# A helical minibinder against the antitoxin HigA

The starting design is a 67-residue minibinder that lays two helices, joined by a loop, against a bacterial addiction module antidote protein of the HigA family. All structures and binding changes described here are computed predictions, not laboratory measurements.

Target sequence: MKKNRENQDSGNDRRPRHPGEVLKSVYLEPLGITQQDLADHLGITRVRINEVVLGKRAITHDTAIRLARFFDTTVEYWLGMQSDISLWEAKKNNEEEYRKIIPFKDIIKNKQ

Starting binder: MGEDFIARQLRRNIKALKRAIRRTRKLLREMESSGDASDAMIAETRAVLRKFRRTKRKLERALRANQ

This is the structural model for those sequences.
């Protein structure tokens, strides 16, 4: 089943850009910073950086603080992008399960 | 001699910032056109773009003063 967001239209249908893609395309490539250089400066492993860049690893609060310090951004810049993609993935993968949750107001309404 | 090295480093860094500005502008356009990004995320990305531009101007002034 090839269901990669083809035929998506408005709303939350489009996949948000992963923060690892932004790290690569806005910072590493233009500034000529290798993944090893970044790892050395941040004090984390190159493997972790590579996994973030490839979208295989979420940006944690710790990594976001390190990136914000090094690149002079807010922490919220990195966490916001991570939150957007994590929320999108949750909705995409579990929509049916979330629809089963009955809003509290409807529970109270049905009980006298 | 030292000034030549400094000027070359400044020019290199200015070029890098020009590339980062282009990439950030592209990202911002995509966020605005897609509707996927929140207003807060768009504002944060605009702030990143402003900071890159400010840094580039500082380096350009330093380069003129070095020449």
């Amino acid at each position: 089943m090839k269901k990669n967001r083809e035929n998506q239209d408005s709303g939350n249908d489009r996949r948000p850009r992963h923060p690892g893609e932004v790290l690569k395309s806005v910072y590493l490539e233009p500034l000529g910073i290798t993944q090893q250089d970044l790892a050395d400066h941040l004090g984390i492993t190159r493997v972790r950086i590579n996994e973030v860049v490839l979208g295989k690893r979420a940006i944690t609060h710790d990594t976001a603080i390190r990136l914000a310090r090094f690149f002079d951004t807010t922490v919220e810049y990195w966490l916001g992008m991570q939150s957007d993609i994590s929320l999108w993935e949750a909705k995409k993968n579990n929509e049916e399960e979330y629809r089963k949750i009955i809003p509290f107001k409807d529970i109270i309404k049905n009980k006298q | 001699m030292g000034e030549d090295f400094i000027a070359r480093q400044l020019r290199r860094n200015i070029k890098a910032l020009k590339r980062a500005i282009r990439r950030t502008r592209k990202l911002l356009r995509e966020m605005e056109s897609s509707g996927d990004a929140s207003d807060a995320m768009i504002a944060e990305t605009r702030a990143v773009l402003r900071k890159f531009r400010r840094t580039k101007r500082k380096l350009e002034r330093a380069l003129r003063a070095n020449q």

On binder helix 1, Ala16 rests against target Leu31, while Arg19 and Ala20 meet target Pro30. Binder Arg23 reaches target Ser25, Val26 and Glu29. Farther along, Leu27 touches target Arg17 and Val22, and Glu30 forms a salt bridge with that same arginine.

On binder helix 2, Met41, Glu44 and Val48 gather around target Tyr77. Binder Lys51 pairs with target Asp72, and Phe52 lies against target Val26 and Tyr27. Below, residues belong to the binder unless marked as the target's. Each variant is made from, and compared with, the best design so far, called the baseline.

## The face of helix 2

The mutation p.Met41Val shortens a flexible side chain that lies across target Tyr77, Gly80 and Met81. Predicted affinity is far higher, and the variant becomes the baseline. Valine keeps target Gly80 and Met81 but leaves Tyr77, and Lys51 sits less snugly against target Asp72. In the loop, Ser38 now hydrogen-bonds to target Asp84 through both backbone and side chain. The compact valine probably lets this end of the helix settle closer, bringing the loop within reach.

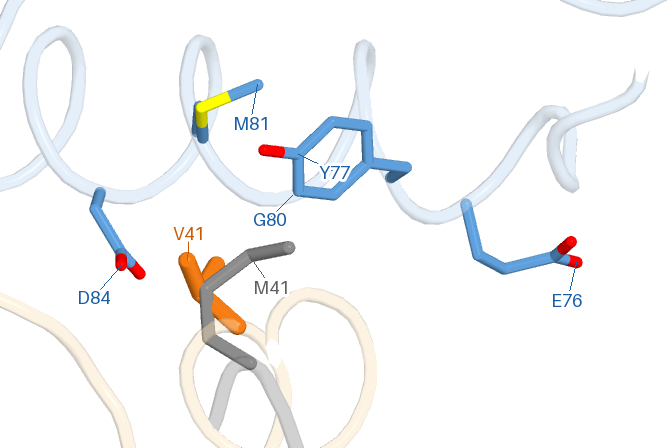
Close-up of p.Met41Val, with the old side chain in gray, the new one in orange, and target Tyr77, Gly80, Met81 and Asp84 in blue. Dashes in these pictures mark polar contacts in a single prediction; the discussion ignores those that don't recur across predictions.

Thr45 only grazes target Tyr77, and p.Thr45Trp puts a large indole ring in its place. This variant ranks far worse and is set aside. The binder can no longer be placed on the target with confidence, so its contacts offer no explanation. One possibility is that tryptophan needs more room than the interface allows.

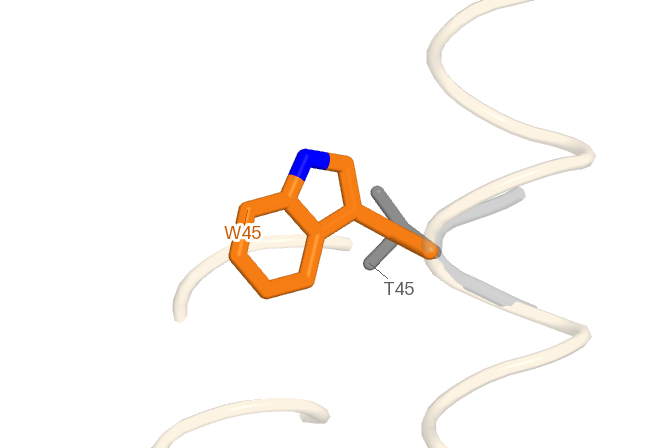
The p.Thr45Trp site, with the baseline binder superimposed on the new pose and no target residue near enough to draw.

Lys51 forms a salt bridge with target Asp72 and a hydrogen bond to its backbone. With p.Lys51His, predicted affinity is about the same, so lysine stays. Histidine lies against the same aspartate and hydrogen-bonds to it, which may compensate for the lost charge pair.

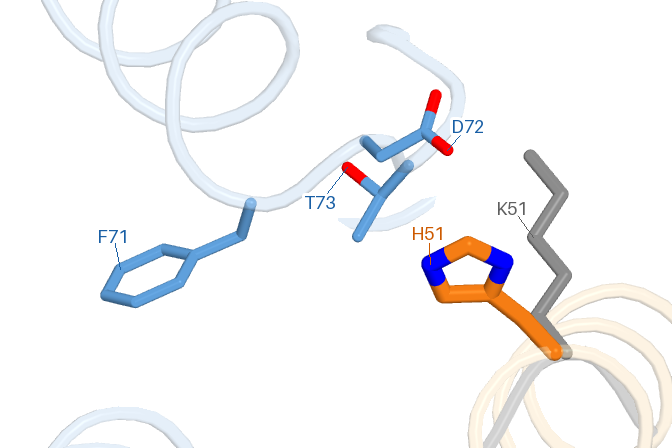
The mutation p.Lys51His beside target Phe71, Asp72 and Thr73.

## Helix 1 and the connecting loop

The mutation p.Arg19Lys conserves the positive charge of a residue that leans on target Pro30 and hydrogen-bonds to its backbone. The variant ranks level with the baseline and is not adopted. Lysine retains the proline contact without the hydrogen bond, suggesting that this bond contributes little.

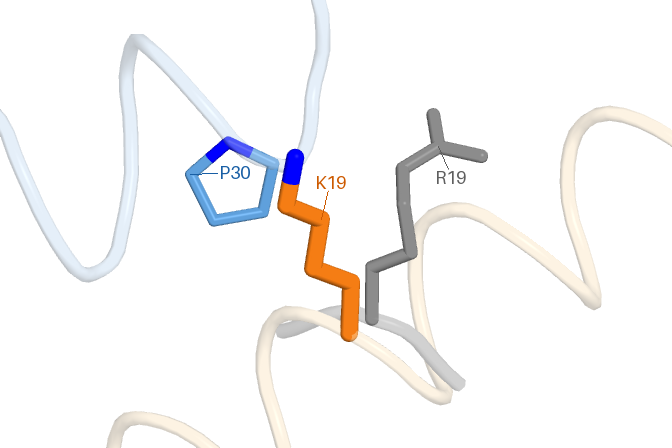
The mutation p.Arg19Lys next to target Pro30.

In the loop, p.Ser38Asp replaces the serine whose backbone and hydroxyl both bond to target Asp84. The result is a far poorer predicted binder, and serine is retained. The backbone hydrogen bond survives, but the side-chain bond disappears. A hydroxyl can donate a hydrogen bond to a carboxylate, whereas an ionized aspartate cannot, and the neighboring negative charges probably repel as well.

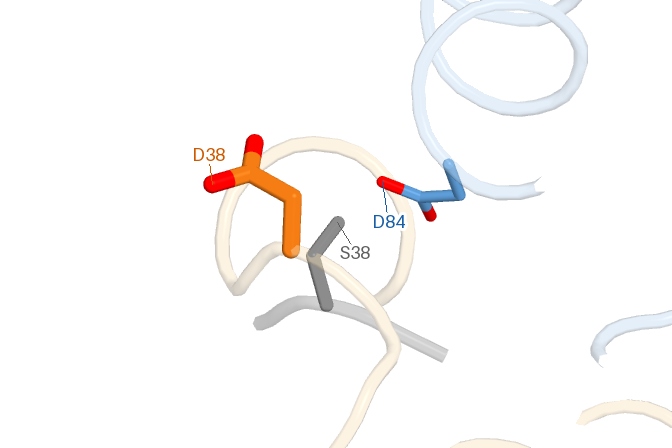
The mutation p.Ser38Asp with target Asp84.

Arg23 lies along target Ser25 and Val26, bonds to that serine's backbone, and forms a salt bridge with target Glu29. Reversing its charge with p.Arg23Glu leaves predicted affinity essentially unchanged, and the baseline stands. Glutamate still touches target Ser25 and Val26, although the polar links are gone and Ala20 parts from target Pro30. Those links may be worth little because water competes effectively for charged groups at a protein's surface.

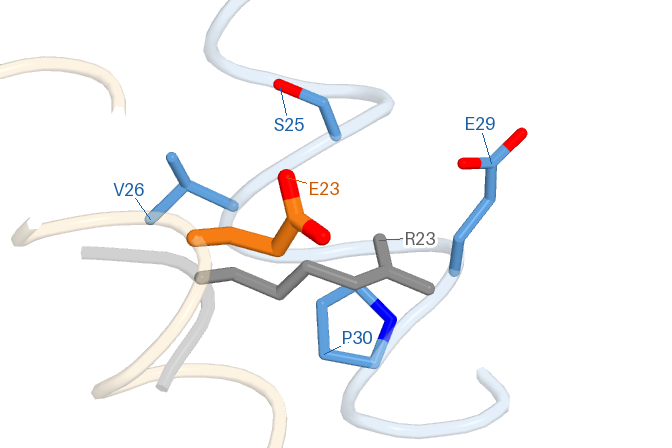
The mutation p.Arg23Glu among target Ser25, Val26, Glu29 and Pro30.

Loop residue Ala37 makes only glancing contact with target Asp84, and p.Ala37Tyr gives it an aromatic ring. This variant is a better predicted binder and becomes the baseline, carrying both Val41 and Tyr37. Tyrosine rests on target Pro16 and hydrogen-bonds to the backbone of target Arg17. Meanwhile, Asp36 gains contact with target Trp88, and Leu27 loses contact with target Arg17. Aromatic rings pair well with proline, and that fit, together with the hydrogen bond, plausibly explains the gain.

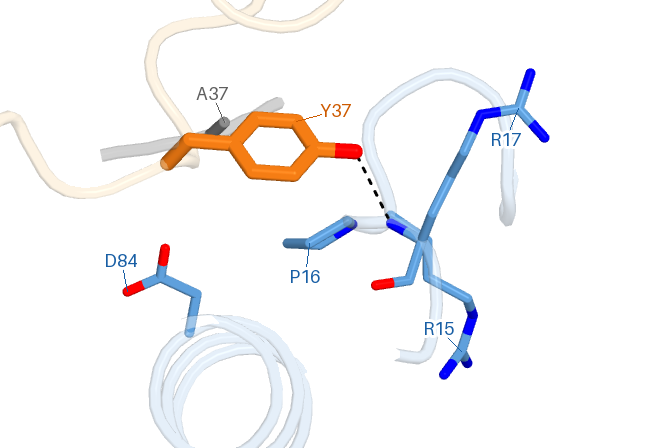
The mutation p.Ala37Tyr with target Arg15, Pro16, Arg17 and Asp84.

Back on helix 1, p.Ala16Gly removes the methyl group that touches target Leu31. The ranking hardly moves, and alanine is kept. Glycine merely brushes target Pro30 and Leu31, and Arg23 no longer nestles against target Ser25. The methyl contact thus appears dispensable.

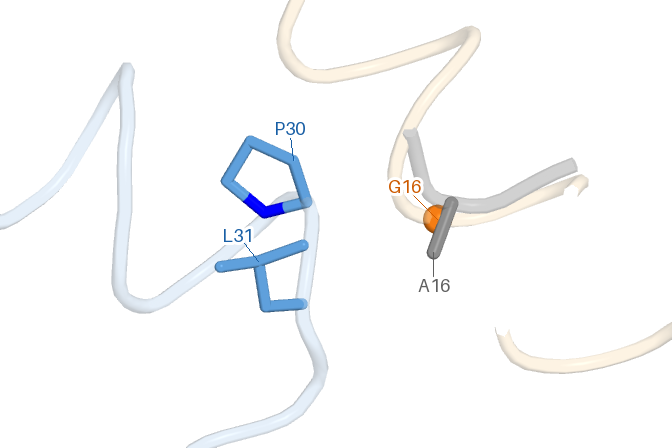
The mutation p.Ala16Gly near target Pro30 and Leu31.

The mutation p.Arg19Phe substitutes an aromatic ring for the arginine that touches and hydrogen-bonds to target Pro30. Predicted affinity is comparable, leaving the baseline as it is. Phenylalanine covers the proline, but its side chain cannot make the hydrogen bond. Placing a ring beside a proline is evidently no guarantee of a gain.

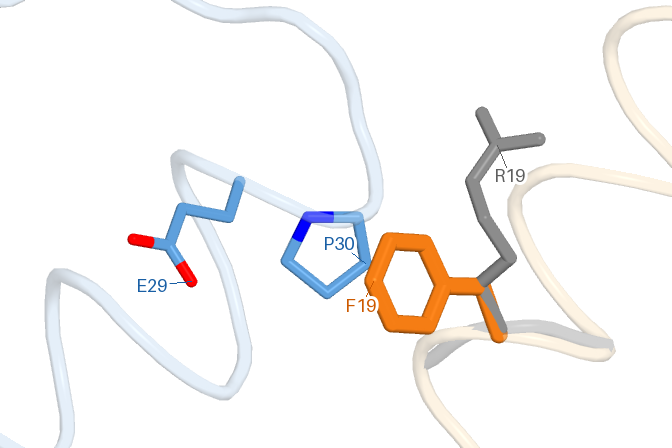
The mutation p.Arg19Phe beside target Glu29 and Pro30.

## Polar contacts along helix 2 and the loop

Val48 makes a nonpolar contact with target Tyr77, and p.Val48Asn introduces an amide of similar size. The variant ranks about equally, so valine remains. Asparagine instead hydrogen-bonds to target Tyr27 and touches target Thr73. Elsewhere, Arg23 shifts its close contact from target Ser25 to Pro30, and Phe52 leaves target Val26. These gains and losses may roughly cancel.

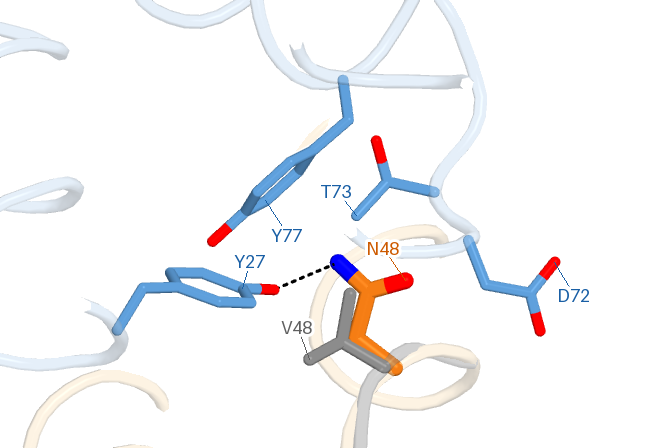
The mutation p.Val48Asn among target Tyr27, Asp72, Thr73 and Tyr77.

The mutation p.Tyr37Arg exchanges the tyrosine that engages target Pro16 and the Arg17 backbone for a long, charged side chain. Predicted affinity is lower, and tyrosine stays. Arginine preserves both interactions and adds a salt bridge with target Asp84, although Asp36 loses its contact with target Pro16. The contacts alone do not clearly explain the decline. A rigid ring may fit the proline better, and a flexible arginine may cost more to immobilize and strip of water.

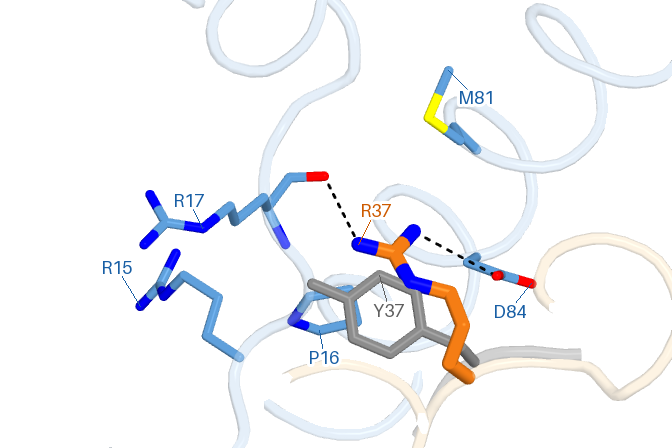
The mutation p.Tyr37Arg with target Pro16, Arg17, Met81 and Asp84.

Glu44 hydrogen-bonds to target Thr74 while lying against both that residue and target Tyr77. The p.Glu44Val variant ranks worse and is not carried forward. Valine touches only the tyrosine. It is shorter than glutamate and has no side-chain acceptor, so the lost connection to the threonine is the likely cost.

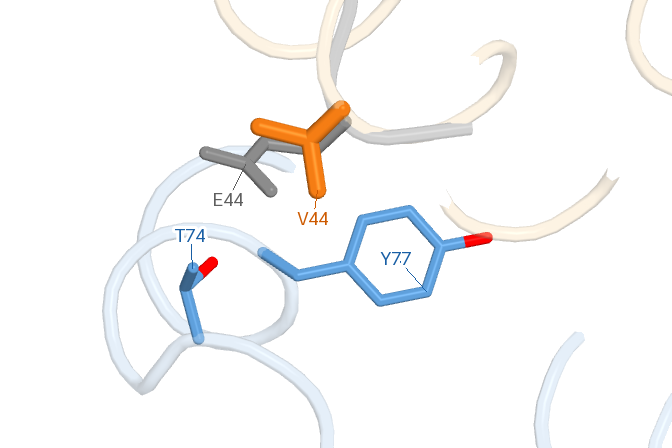
The mutation p.Glu44Val beside target Thr74 and Tyr77.

## Around the target's Pro30 and Pro16

On helix 1, p.Arg19Ile places a branched hydrocarbon where arginine meets the ring and backbone of target Pro30. Predicted affinity holds steady, and arginine is retained. Isoleucine touches the proline without a hydrogen bond, while Arg23 draws back from target Ser25 and Val26. Since lysine, phenylalanine and isoleucine all preserve the proline contact, the precise chemistry at position 19 seems to matter little.

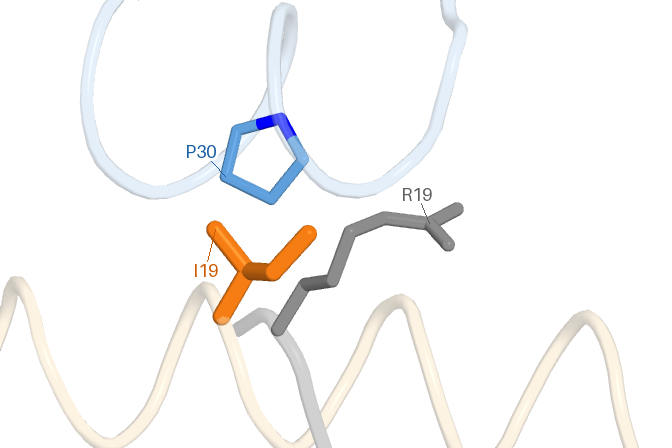
The mutation p.Arg19Ile next to target Pro30.

Loop residue Asp36 sits against target Pro16 and Trp88, and p.Asp36Met makes it longer and nonpolar. The variant is neither a better nor a poorer predicted binder, so aspartate remains. Methionine meets the same partners, suggesting that these contacts do not depend on charge.

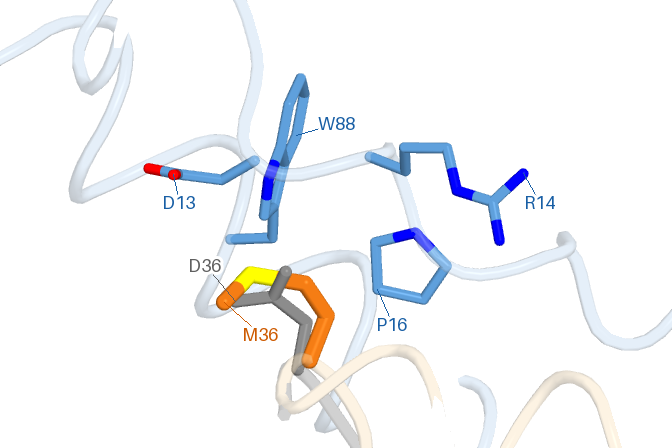
The mutation p.Asp36Met with target Asp13, Arg14, Pro16 and Trp88.

The mutation p.Ala16Met lengthens the small side chain resting on target Leu31. It ranks alongside the baseline and is not kept. Methionine touches the same leucine and finds no new partner. Taken with the glycine variant, this points to a peripheral position that tolerates a range of sizes.

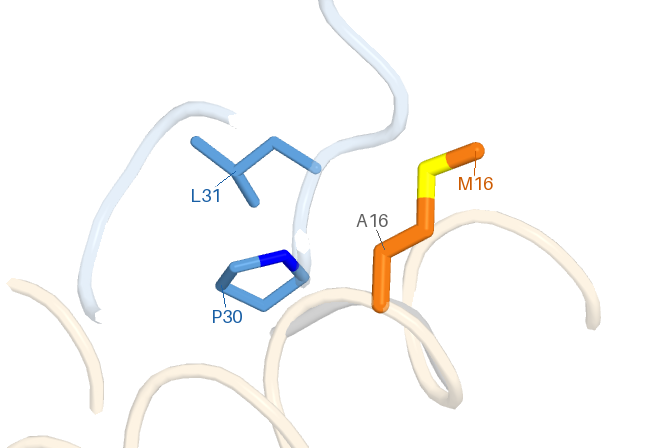
The mutation p.Ala16Met near target Pro30 and Leu31.

With p.Asp36Ile, a branched nonpolar residue replaces the aspartate adjoining target Pro16 and Trp88. There is no appreciable change in predicted affinity, and the baseline stays. Isoleucine keeps the proline but trades the tryptophan for target Arg14 and Arg15. As with methionine, added hydrophobicity seems to bring no net benefit here.

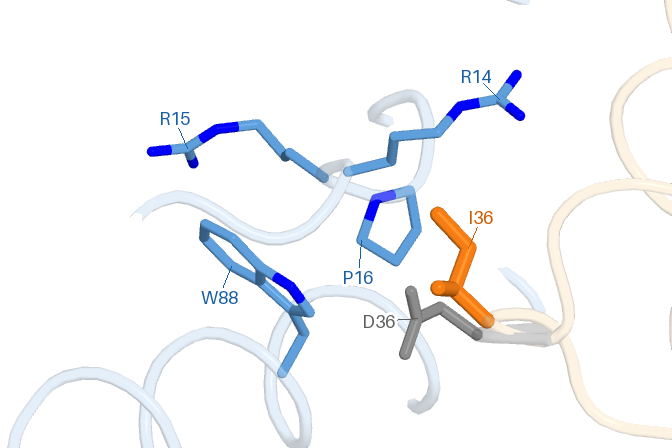
The mutation p.Asp36Ile with target Arg14, Arg15, Pro16 and Trp88.

## The interface as a whole

The best design is p.Ala37Tyr/p.Met41Val. It ranks far better than the starting binder, and its interface is predicted with confidence.

Final binder: MGEDFIARQLRRNIKALKRAIRRTRKLLREMESSGDYSDAVIAETRAVLRKFRRTKRKLERALRANQ

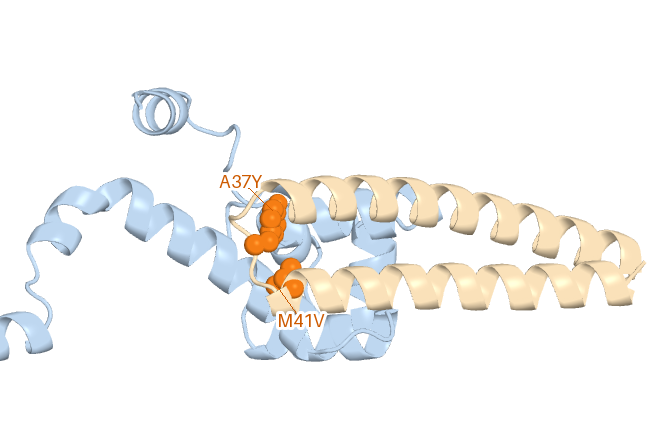
The final complex, with the target in pale blue, the binder in pale orange, and the side chains of binder Tyr37 and Val41 as orange spheres.

The predictions favor a binder anchored by its loop and the adjoining part of helix 2. At position 41, compact valine is preferred to methionine against target Gly80 and Met81. Position 38 is well served by a small hydrogen-bond donor facing target Asp84. At position 37, the preference is for tyrosine, which covers target Pro16 and bonds to the target's Arg17 backbone. Position 44 does better with a polar side chain, such as glutamate, that can reach target Thr74.

Positions 16, 19, 23, 36, 48 and 51 tolerate the substitutions tried, with no clear predicted gain. Salt bridges are a poor guide here, since those at positions 23 and 51 can be given up, and the variant that adds one at position 37 ranks worse. The changes the predictions argue against are a bulky tryptophan at 45, a negative charge at 38, arginine in place of the ring at 37, and a short nonpolar side chain at 44.